# Designing a minibinder against a Poribacteria DUF309 protein

A tryptophan with a methionine beside it marks one end of the site on this DUF309 domain-containing protein from a Poribacteria bacterium. From there the largely helical surface runs past a group of acidic side chains to a patch of phenylalanine, histidine and valine. All structures and outcomes described here are computed predictions, with no affinity measurements behind them.

Target sequence: MSTRPSESMDKKAALKKGIQEFNDGDYFECHETLEDVWMIEVGPDRPFYQGLLQLSVGCFHLLNRNYVGAESQWSKAHTKLIAFGDQHLGVELKALTEGILRCQEMLAMVQNGQRKNFDPSIIPHIQYT

Starting minibinder, 93 residues: MEKKLEKLLNKKFKSLQELREILREYLKENEELAKKEKKVKVEVERDGEKKKIVVKIGDKKFKLENLENVKKEGVSVEDVKDLISIYVLIVVE

A model of the two together, with the target as the first chain:
């Protein structure tokens, strides 16, 4: 049995919920779920949650055609997430961070005119166990 | 939309959580207008040793200067800028 203050949350359940929201393409919702965790996290996992929420914010900006915002958030997300190695808290980060790089490459091609549209199907799914 | 955002940005807040609730309420009230496009930028400007968050709406600037309570929560000015940015969505066709 666990005891929670009124401001406390189940970080594991929130991570799982945020990942499901992300994989469903609900990027704004994902950001809110993970931001709740980030706001109360005081340990070494704080940048991990921030990296994930920034990834989702980047995807949200992309779908709203804010390409500068998407690139900025994806860059910040990649920097934070790569620091946690290949797997952290059940999340497969190697595949995820490689997927962020592919998104950044395609977005650069859209922004320089080499590509007309961003293909959202290349946005990586978050693999979670 | 611009005038409602200006009013919200002039509100005082005591924590990052309170700021987020103010921004959520703004987005909820302005969902349709936010989708119609306005170019809003959120930037950090340095004023001596202090950092300010500036929200630009067209050619107007609005400064958020009272960040002392938020700093006590261990968040950077850049983190606050990032929080604000998602709620003042810039839609570009």
């Amino acid at each position: 049995m666990s005891t929670r203050p009124s401001e406390s949350m189940d970080k594991k359940a929130a991570l799982k919920k945020g990942i499901q929201e992300f994989n469903d393409g609900d990027y704004f919702e994902c950001h809110e779920t993970l931001e709740d965790v980030w706001m109360i996290e005081v340990g070494p996992d704080r940048p991990f949650y921030q990296g994930l929420l920034q990834l989702s914010v980047g995807c949200f900006h992309l779908l709203n055609r804010n390409y500068v915002g998407a690139e900025s958030q994806w860059s910040k997300a990649h920097t934070k997430l790569i620091a946690f190695g290949d797997q952290h808290l059940g999340v497969e980060l190697k595949a995820l961070t490689e997927g962020i790089l592919r998104c950044q490459e395609m977005l650069a091609m859209v922004q320089n005119g080499q590509r007309k549209n961003f293909d959202p199907s290349i946005i990586p799914h978050i693999q979670y166990t | 939309m611009e005038k409602k955002l200006e009013k919200l940005l002039n509100k005082k807040f005591k924590s990052l959580q309170e700021l987020r609730e103010i921004l959520r309420e703004y987005l909820k009230e302005n969902e349709e207008l936010a989708k119609k496009e306005k170019k809003v930028k959120v930037e950090v400007e340095r004023d001596g040793e202090k950092k300010k968050i500036v929200v630009k709406i067209g050619d107007k600037k609005f400064k958020l200067e009272n960040l002392e309570n938020v700093k006590k929560e261990g968040v950077s000015v850049e983190d606050v800028k990032d929080l604000i940015s998602i709620y003042v969505l810039i839609v570009v066709e």

The binder initially made its main contacts through helices 2 and 4. Helix 2 laid L16 against the target's W38 and M39, and offered R20 and R24 to its acidic residues. Helix 4 brought D79 and D82 to polar partners, and I86 and Y87 to the aromatic patch. Each round mutated the parent, the best design up to that point, and was judged against it.

## Helix 4 and the aromatic patch

Round 1 combined I86L and Y87Q, and computed binding fell sharply. The binder's I86 had rested against the target's F28, H31, V57 and F60, while Y87 lay on F28 and H31 and hydrogen-bonded to E32. The variant could not be placed reliably. Glutamine lacks tyrosine's flat ring and leucine branches differently from isoleucine, so either could have spoiled the fit.

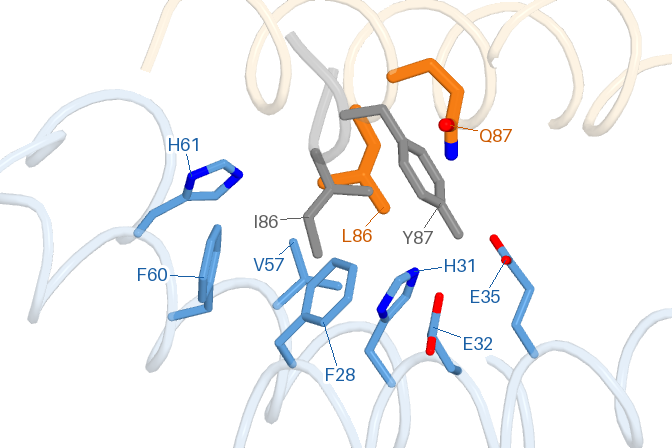
I86L and Y87Q near the target's F28, H31, E32, V57 and F60, with old side chains gray, new ones orange and target residues blue. Throughout, dashed lines are the polar contacts of just the one model drawn; the text goes by what most predictions agree on, which may be fewer bonds.

In round 2, L16I with D82G was predicted to bind far more weakly, again without a trustworthy binding mode. The binder's L16 had covered the target's W38 and M39, and D82 had made a hydrogen bond to Q73 and a salt bridge to K76. Glycine can supply neither side-chain interaction and tends to loosen a helix, though the reshaped residue 16 may also have mattered.

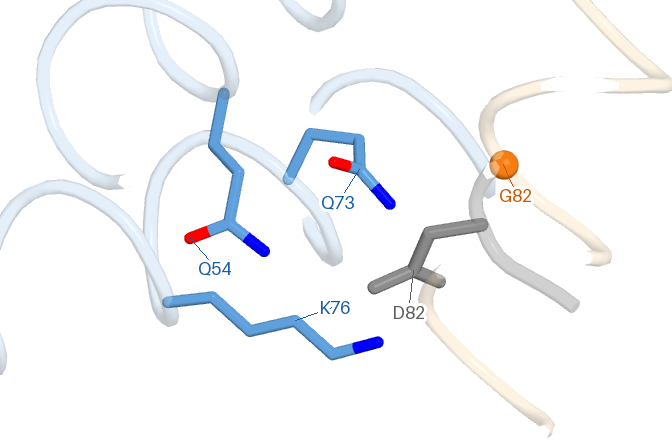
D82G beside the target's Q54, Q73 and K76.

I86A, alone in round 3, was predicted to improve binding. Of isoleucine's contacts with the target's F28, H31, V57 and F60, alanine kept only V57, so added contact cannot explain the gain. Perhaps the larger side chain had crowded the patch, and alanine also suits a helix well. I86A was carried forward.

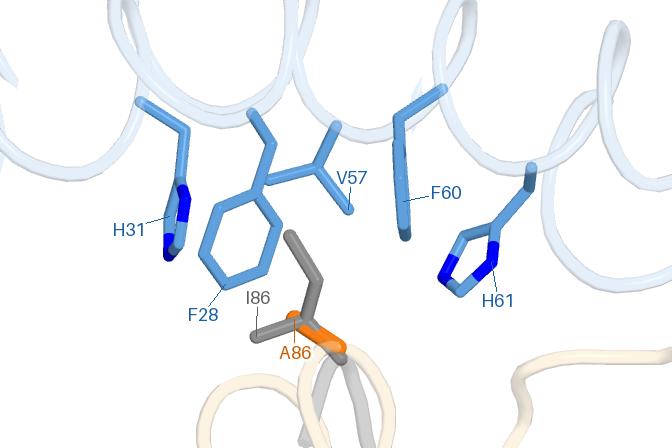
I86A among the target's F28, H31, V57, F60 and H61.

Round 4 paired Y87M with E93L and was predicted to be strongly deleterious. No dependable complex emerged. The binder's terminal E93 had held no lasting contact, which made the tyrosine the likelier cause: methionine offers neither a ring for the target's F28 and H31 nor a hydroxyl for E32.

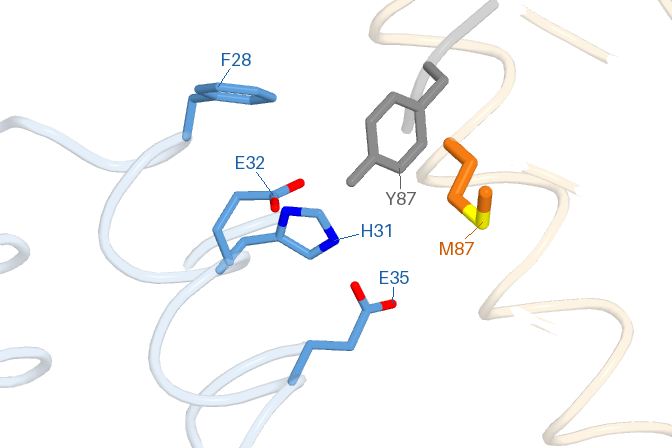
Y87M facing the target's F28, H31, E32 and E35.

## The acidic face and the binder's tail

Computed binding dropped steeply with R20L and L89N in round 5. Leucine at binder position 20 still touched the target's E35 and M39, but could not reproduce arginine's salt bridges to E35 and D36. Those acids now paired with the binder's R24. The binder's D82 also traded Q73 for Q54, and Y87 lost its hydrogen bond to E32. N89, like the leucine before it, only grazed the target around H61 and N66. The rearrangement suggested that R20 helped hold the interface in register, although its effect was not isolated.

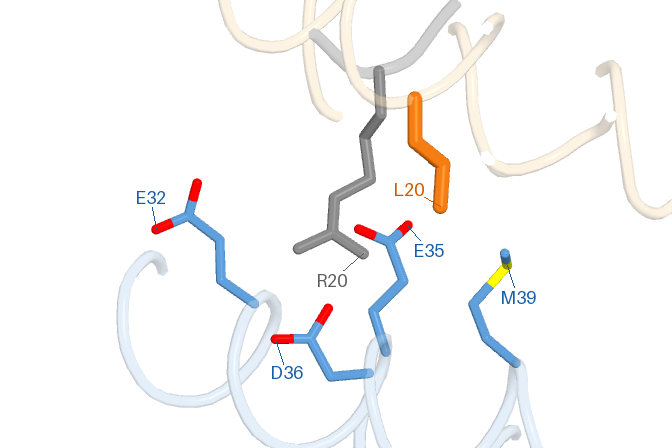
R20L near the target's E32, E35, D36 and M39.

Round 6 tried Y87M with E93M, a pair predicted to impair binding. This time the model showed M87 making no consistent contact where tyrosine had engaged the target's F28, H31 and E32. The previously free residue 93 now reached F60 and N64, but that hydrophobic addition apparently did not make up the loss.

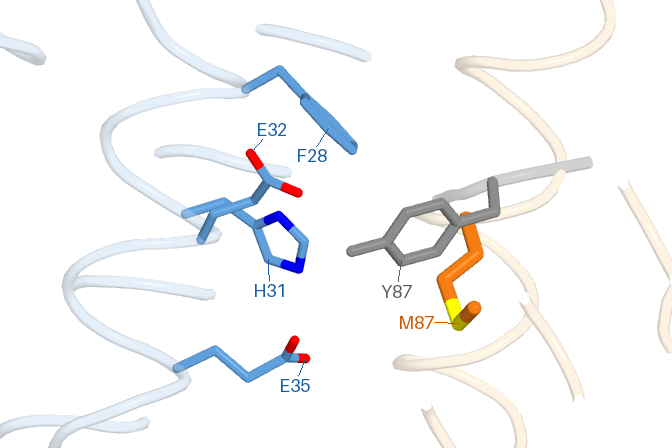
Y87M with the target's F28, H31, E32 and E35.

R20A and E93A, in round 7, were predicted to destabilize the complex severely, and its geometry became uncertain. Alanine at binder position 20 has neither the charge to pair with the target's E35 and D36 nor arginine's reach toward M39. Since E93 had no stable partner to lose, suspicion fell mainly on R20A.

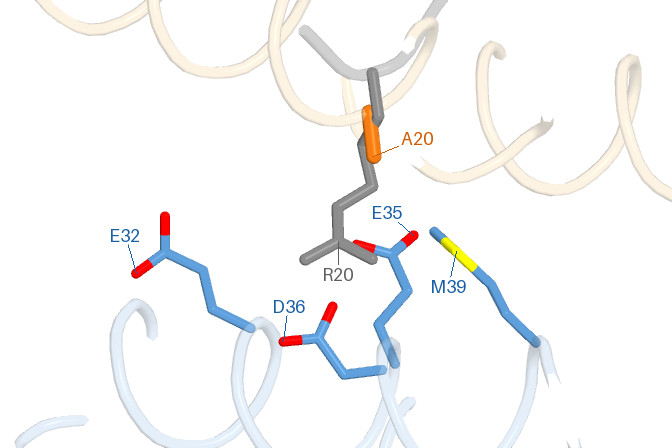
R20A opposite the target's E32, E35, D36 and M39.

The round 8 variant, L27I with E93Q, was predicted to bind more weakly. The binder's L27 had leaned on the target's F28, whereas isoleucine, which branches closer to the backbone, did not hold that contact. Q93 picked up N64, seemingly too little to compensate.

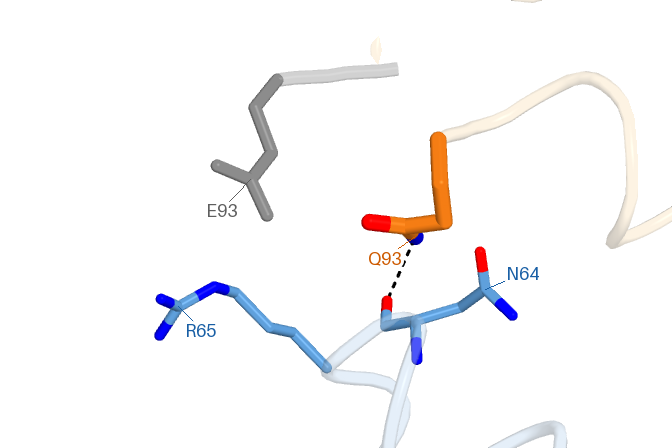
E93Q near the target's N64 and R65, with the old binder laid onto the new pose.

## Around the tryptophan and the rim

Round 9 introduced E73K and S85N, and computed binding went down heavily. The binder's E73, in helix 3, had made a backbone hydrogen bond to the target's R46, and S85 had just brushed H61. With no credible placement for the variant, the cause stayed unclear. Lysine might have been repelled by R46, or asparagine might have needed more room than serine.

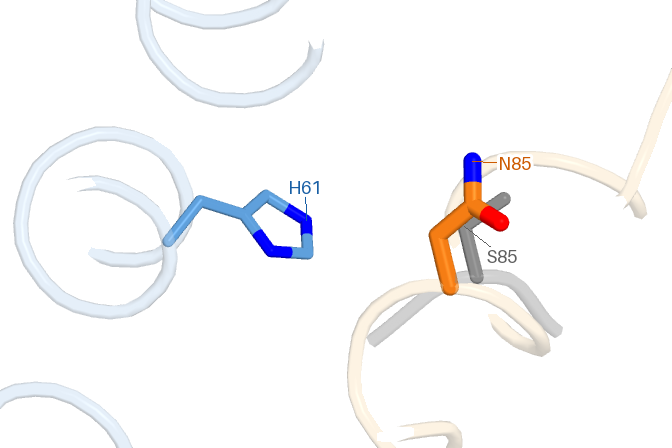
S85N beside the target's H61, with the variant laid onto the earlier design's pose.

L16E with D79E was predicted to impair binding greatly in round 10, and gave no reliable arrangement either. Both original binder residues had touched the target's W38, with L16 also covering M39 and D79 hydrogen-bonding to Q50. A carboxylate is a poor substitute for leucine on a greasy surface, and lengthening residue 79 may have added to the trouble.

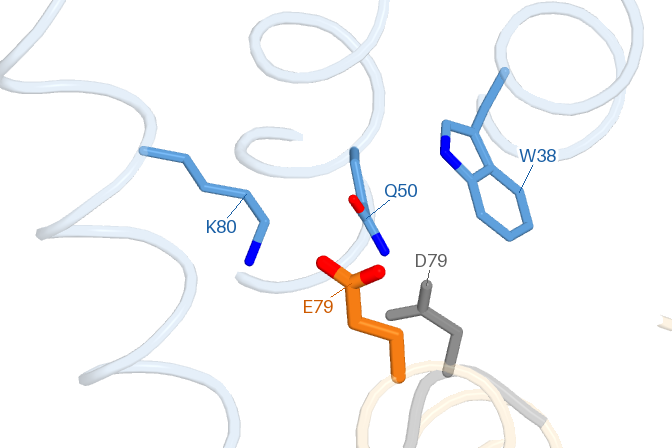
D79E near the target's W38, Q50 and K80, with the variant laid onto the earlier design's pose.

In round 11, L27H and I90A together were predicted to stabilize the complex. The binder's H27 preserved leucine's contact with the target's F28, now ring against ring. I90 had scarcely reached F60, whereas A90 made a backbone hydrogen bond to N66, perhaps because a smaller side chain let the loop approach. Elsewhere, the binder's R20 gained a hydrogen bond to the E32 backbone, and Y87 switched its own from E32 to E35. The credit could not be divided, and both mutations entered the parent.

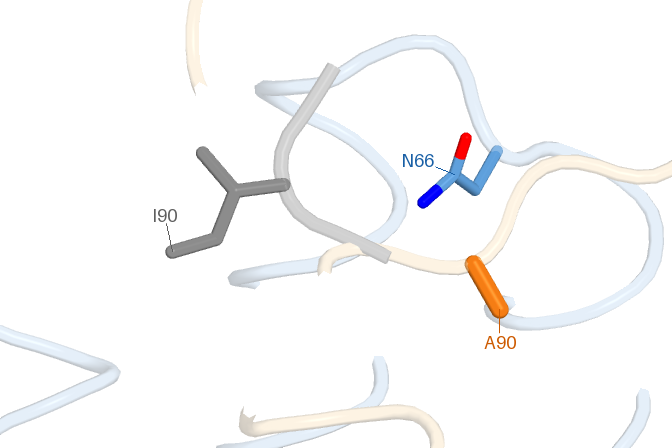
I90A beside the target's N66, with the old binder laid onto the new pose.

## Charged and polar contacts

Round 12, R20E with L83R, was predicted to bind much more weakly and yielded no convincing pose. The binder's R20 had paired with the target's E35 and D36, so glutamate would have replaced attraction with repulsion. L83 had lain against E35, and an arginine there, though complementary in charge, did not rescue the design.

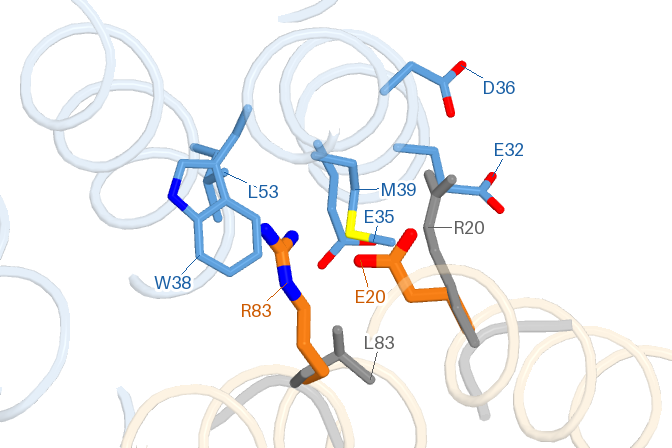
R20E and L83R near the target's E35, D36, W38 and M39, with the variant laid onto the earlier design's pose.

D82A by itself, in round 13, was predicted to be highly deleterious, leaving the binder's position unresolved. The aspartate had rested against the target's Q73, hydrogen-bonded to it and paired with K76. Because alanine favors helices, the missing carboxylate was a better explanation than a weakened helix, and it could account for round 2 as well.

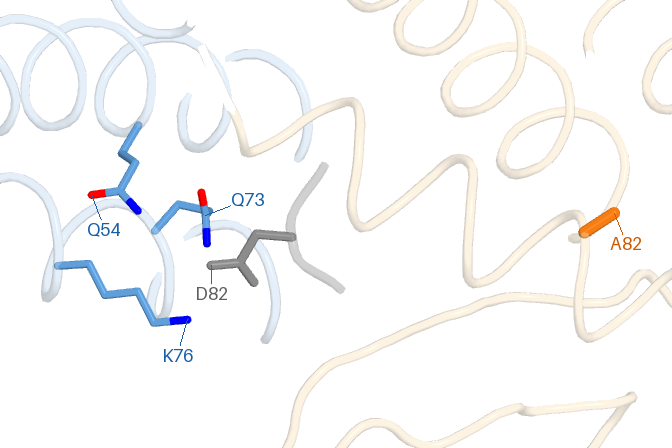
D82A near the target's Q54, Q73 and K76, with the variant laid onto the earlier design's pose.

E73K and V92I left computed binding essentially unchanged in round 14, and were not kept. Binder residue 73 lost its backbone bond to the target's R46, and residue 92 exchanged contact with V68 for a light touch on R65 and N66. The binder's D79 gained contact with W38. Tolerance of lysine here pointed toward S85N in round 9, although the parents differed.

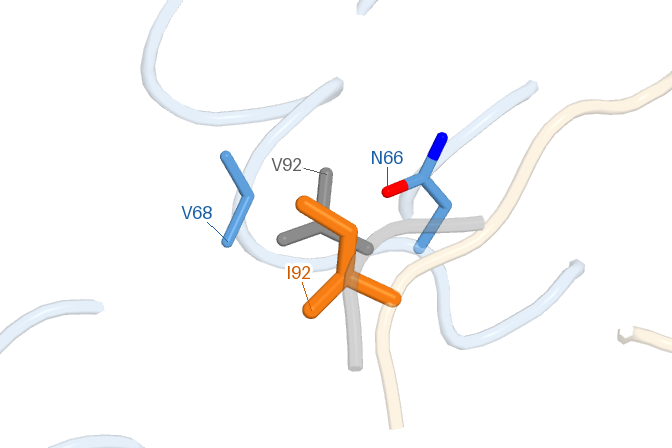
V92I near the target's N66 and V68.

Round 15 tested E73N alone, which was predicted to be neutral, so the parent stood. Asparagine retained the backbone hydrogen bond to the target's R46, suggesting that the binder needed no negative charge at this position.

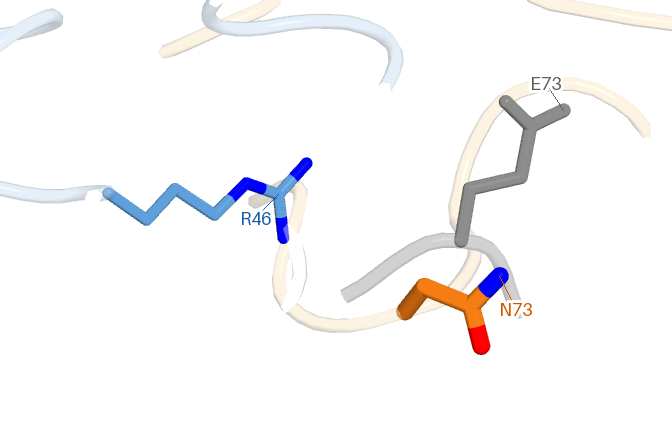
E73N beside the target's R46.

## The edges of the interface

With R24V and V91F, the round 16 design was predicted to bind more tightly. The binder's R24 gave up its salt bridge to the target's E32, which valine hardly reached. F91 skimmed R65 and N66, where V91 had skimmed only N66. These contacts did not explain the gain, but the salt bridge was evidently dispensable in this combination. Both mutations were retained.

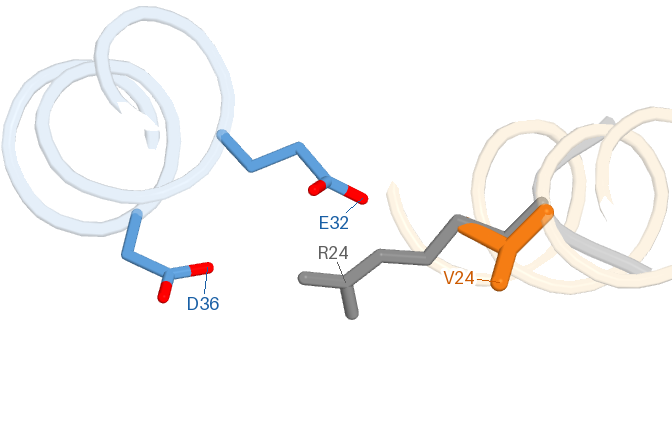
R24V near the target's E32 and D36.

Computed binding went down in round 17, which combined the reversion V24R with S85E. The binder's R24 recovered its salt bridge to the target's E32, and E85 remained as marginal to H61 as serine had been. The binder's E78 lost a salt bridge to K76, while K81 moved out of its unfavorable proximity to that same lysine. Either mutation could have been responsible.

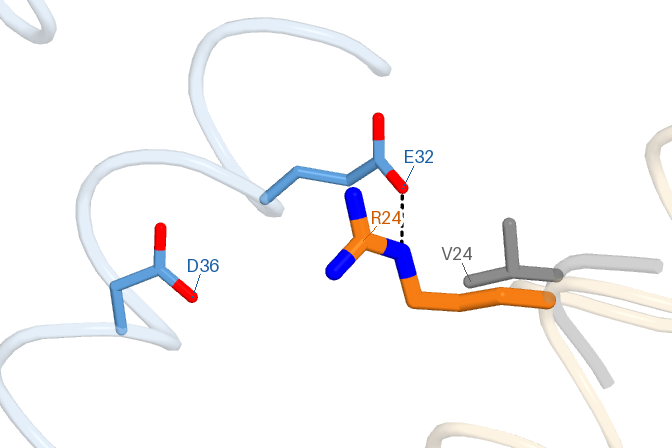
V24R near the target's E32 and D36.

D79E, isolated in round 18, was predicted to destabilize the complex markedly. Glutamate kept the hydrogen bond to the target's Q50, but the binder's E73 lost its backbone bond to R46. That loss had been tolerated in round 14, so it was probably not the whole cause. The extra methylene may have forced the binder to shift to preserve the Q50 bond.

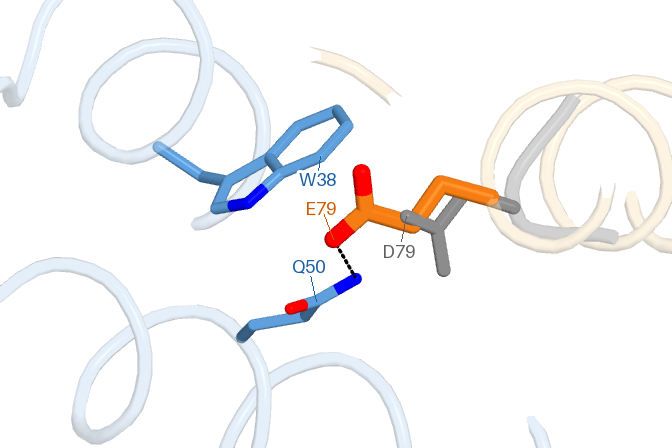
D79E beside the target's W38 and Q50.

Round 19 brought F62Y and E93V, which were predicted to impair binding. Neither binder position, in strand 3 or at the C-terminus, engaged the target consistently before or after. The contacts offered no explanation, and an effect on the binder's own fold was only a possibility.

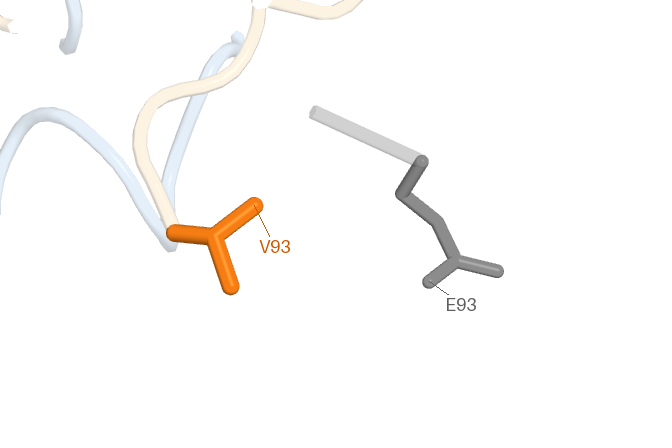
E93V with the old binder laid onto the new pose and no target residue close enough to be drawn.

## What the site favors

The best design came from round 16 and carried R24V, L27H, I86A, I90A and V91F. It was predicted to bind far more tightly than the starting design, with a confidently modelled interface.

Final sequence: MEKKLEKLLNKKFKSLQELREILVEYHKENEELAKKEKKVKVEVERDGEKKKIVVKIGDKKFKLENLENVKKEGVSVEDVKDLISAYVLAFVE

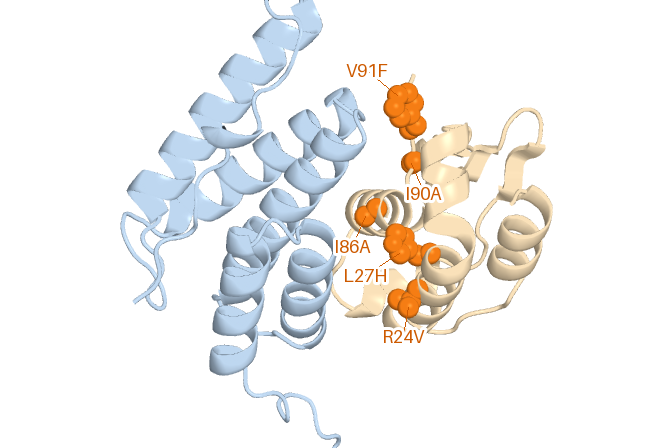
The whole final complex, with the target pale blue, the binder pale orange and the side chains that differ from the start as orange spheres.

The predictions favored aspartates at binder positions 79 and 82, the first facing the target's Q50 and the second Q73 and K76. Single mutations supported both, arguing against lengthening D79 or stripping D82 of its carboxylate. They also favored alanine over isoleucine at position 86, against V57.

On the weaker evidence of paired mutations, the models preferred arginine at binder position 20 for the target's E35 and D36, tyrosine at 87 for F28 and H31, and leucine at 16 for W38 and M39. Histidine at 27 alongside F28 came with a small residue at 90 near N66, and valine at 24 came with phenylalanine at 91.

The predictions argued against removing or reversing the charge at position 20, putting an acid at 16, or giving up the ring at 87. Position 73 tolerated change, while no variant that altered S85 or E93 improved, even when it added contacts. Overall, the models favored a few well-placed charges and a close fit at the aromatic patch over simply touching more of the target.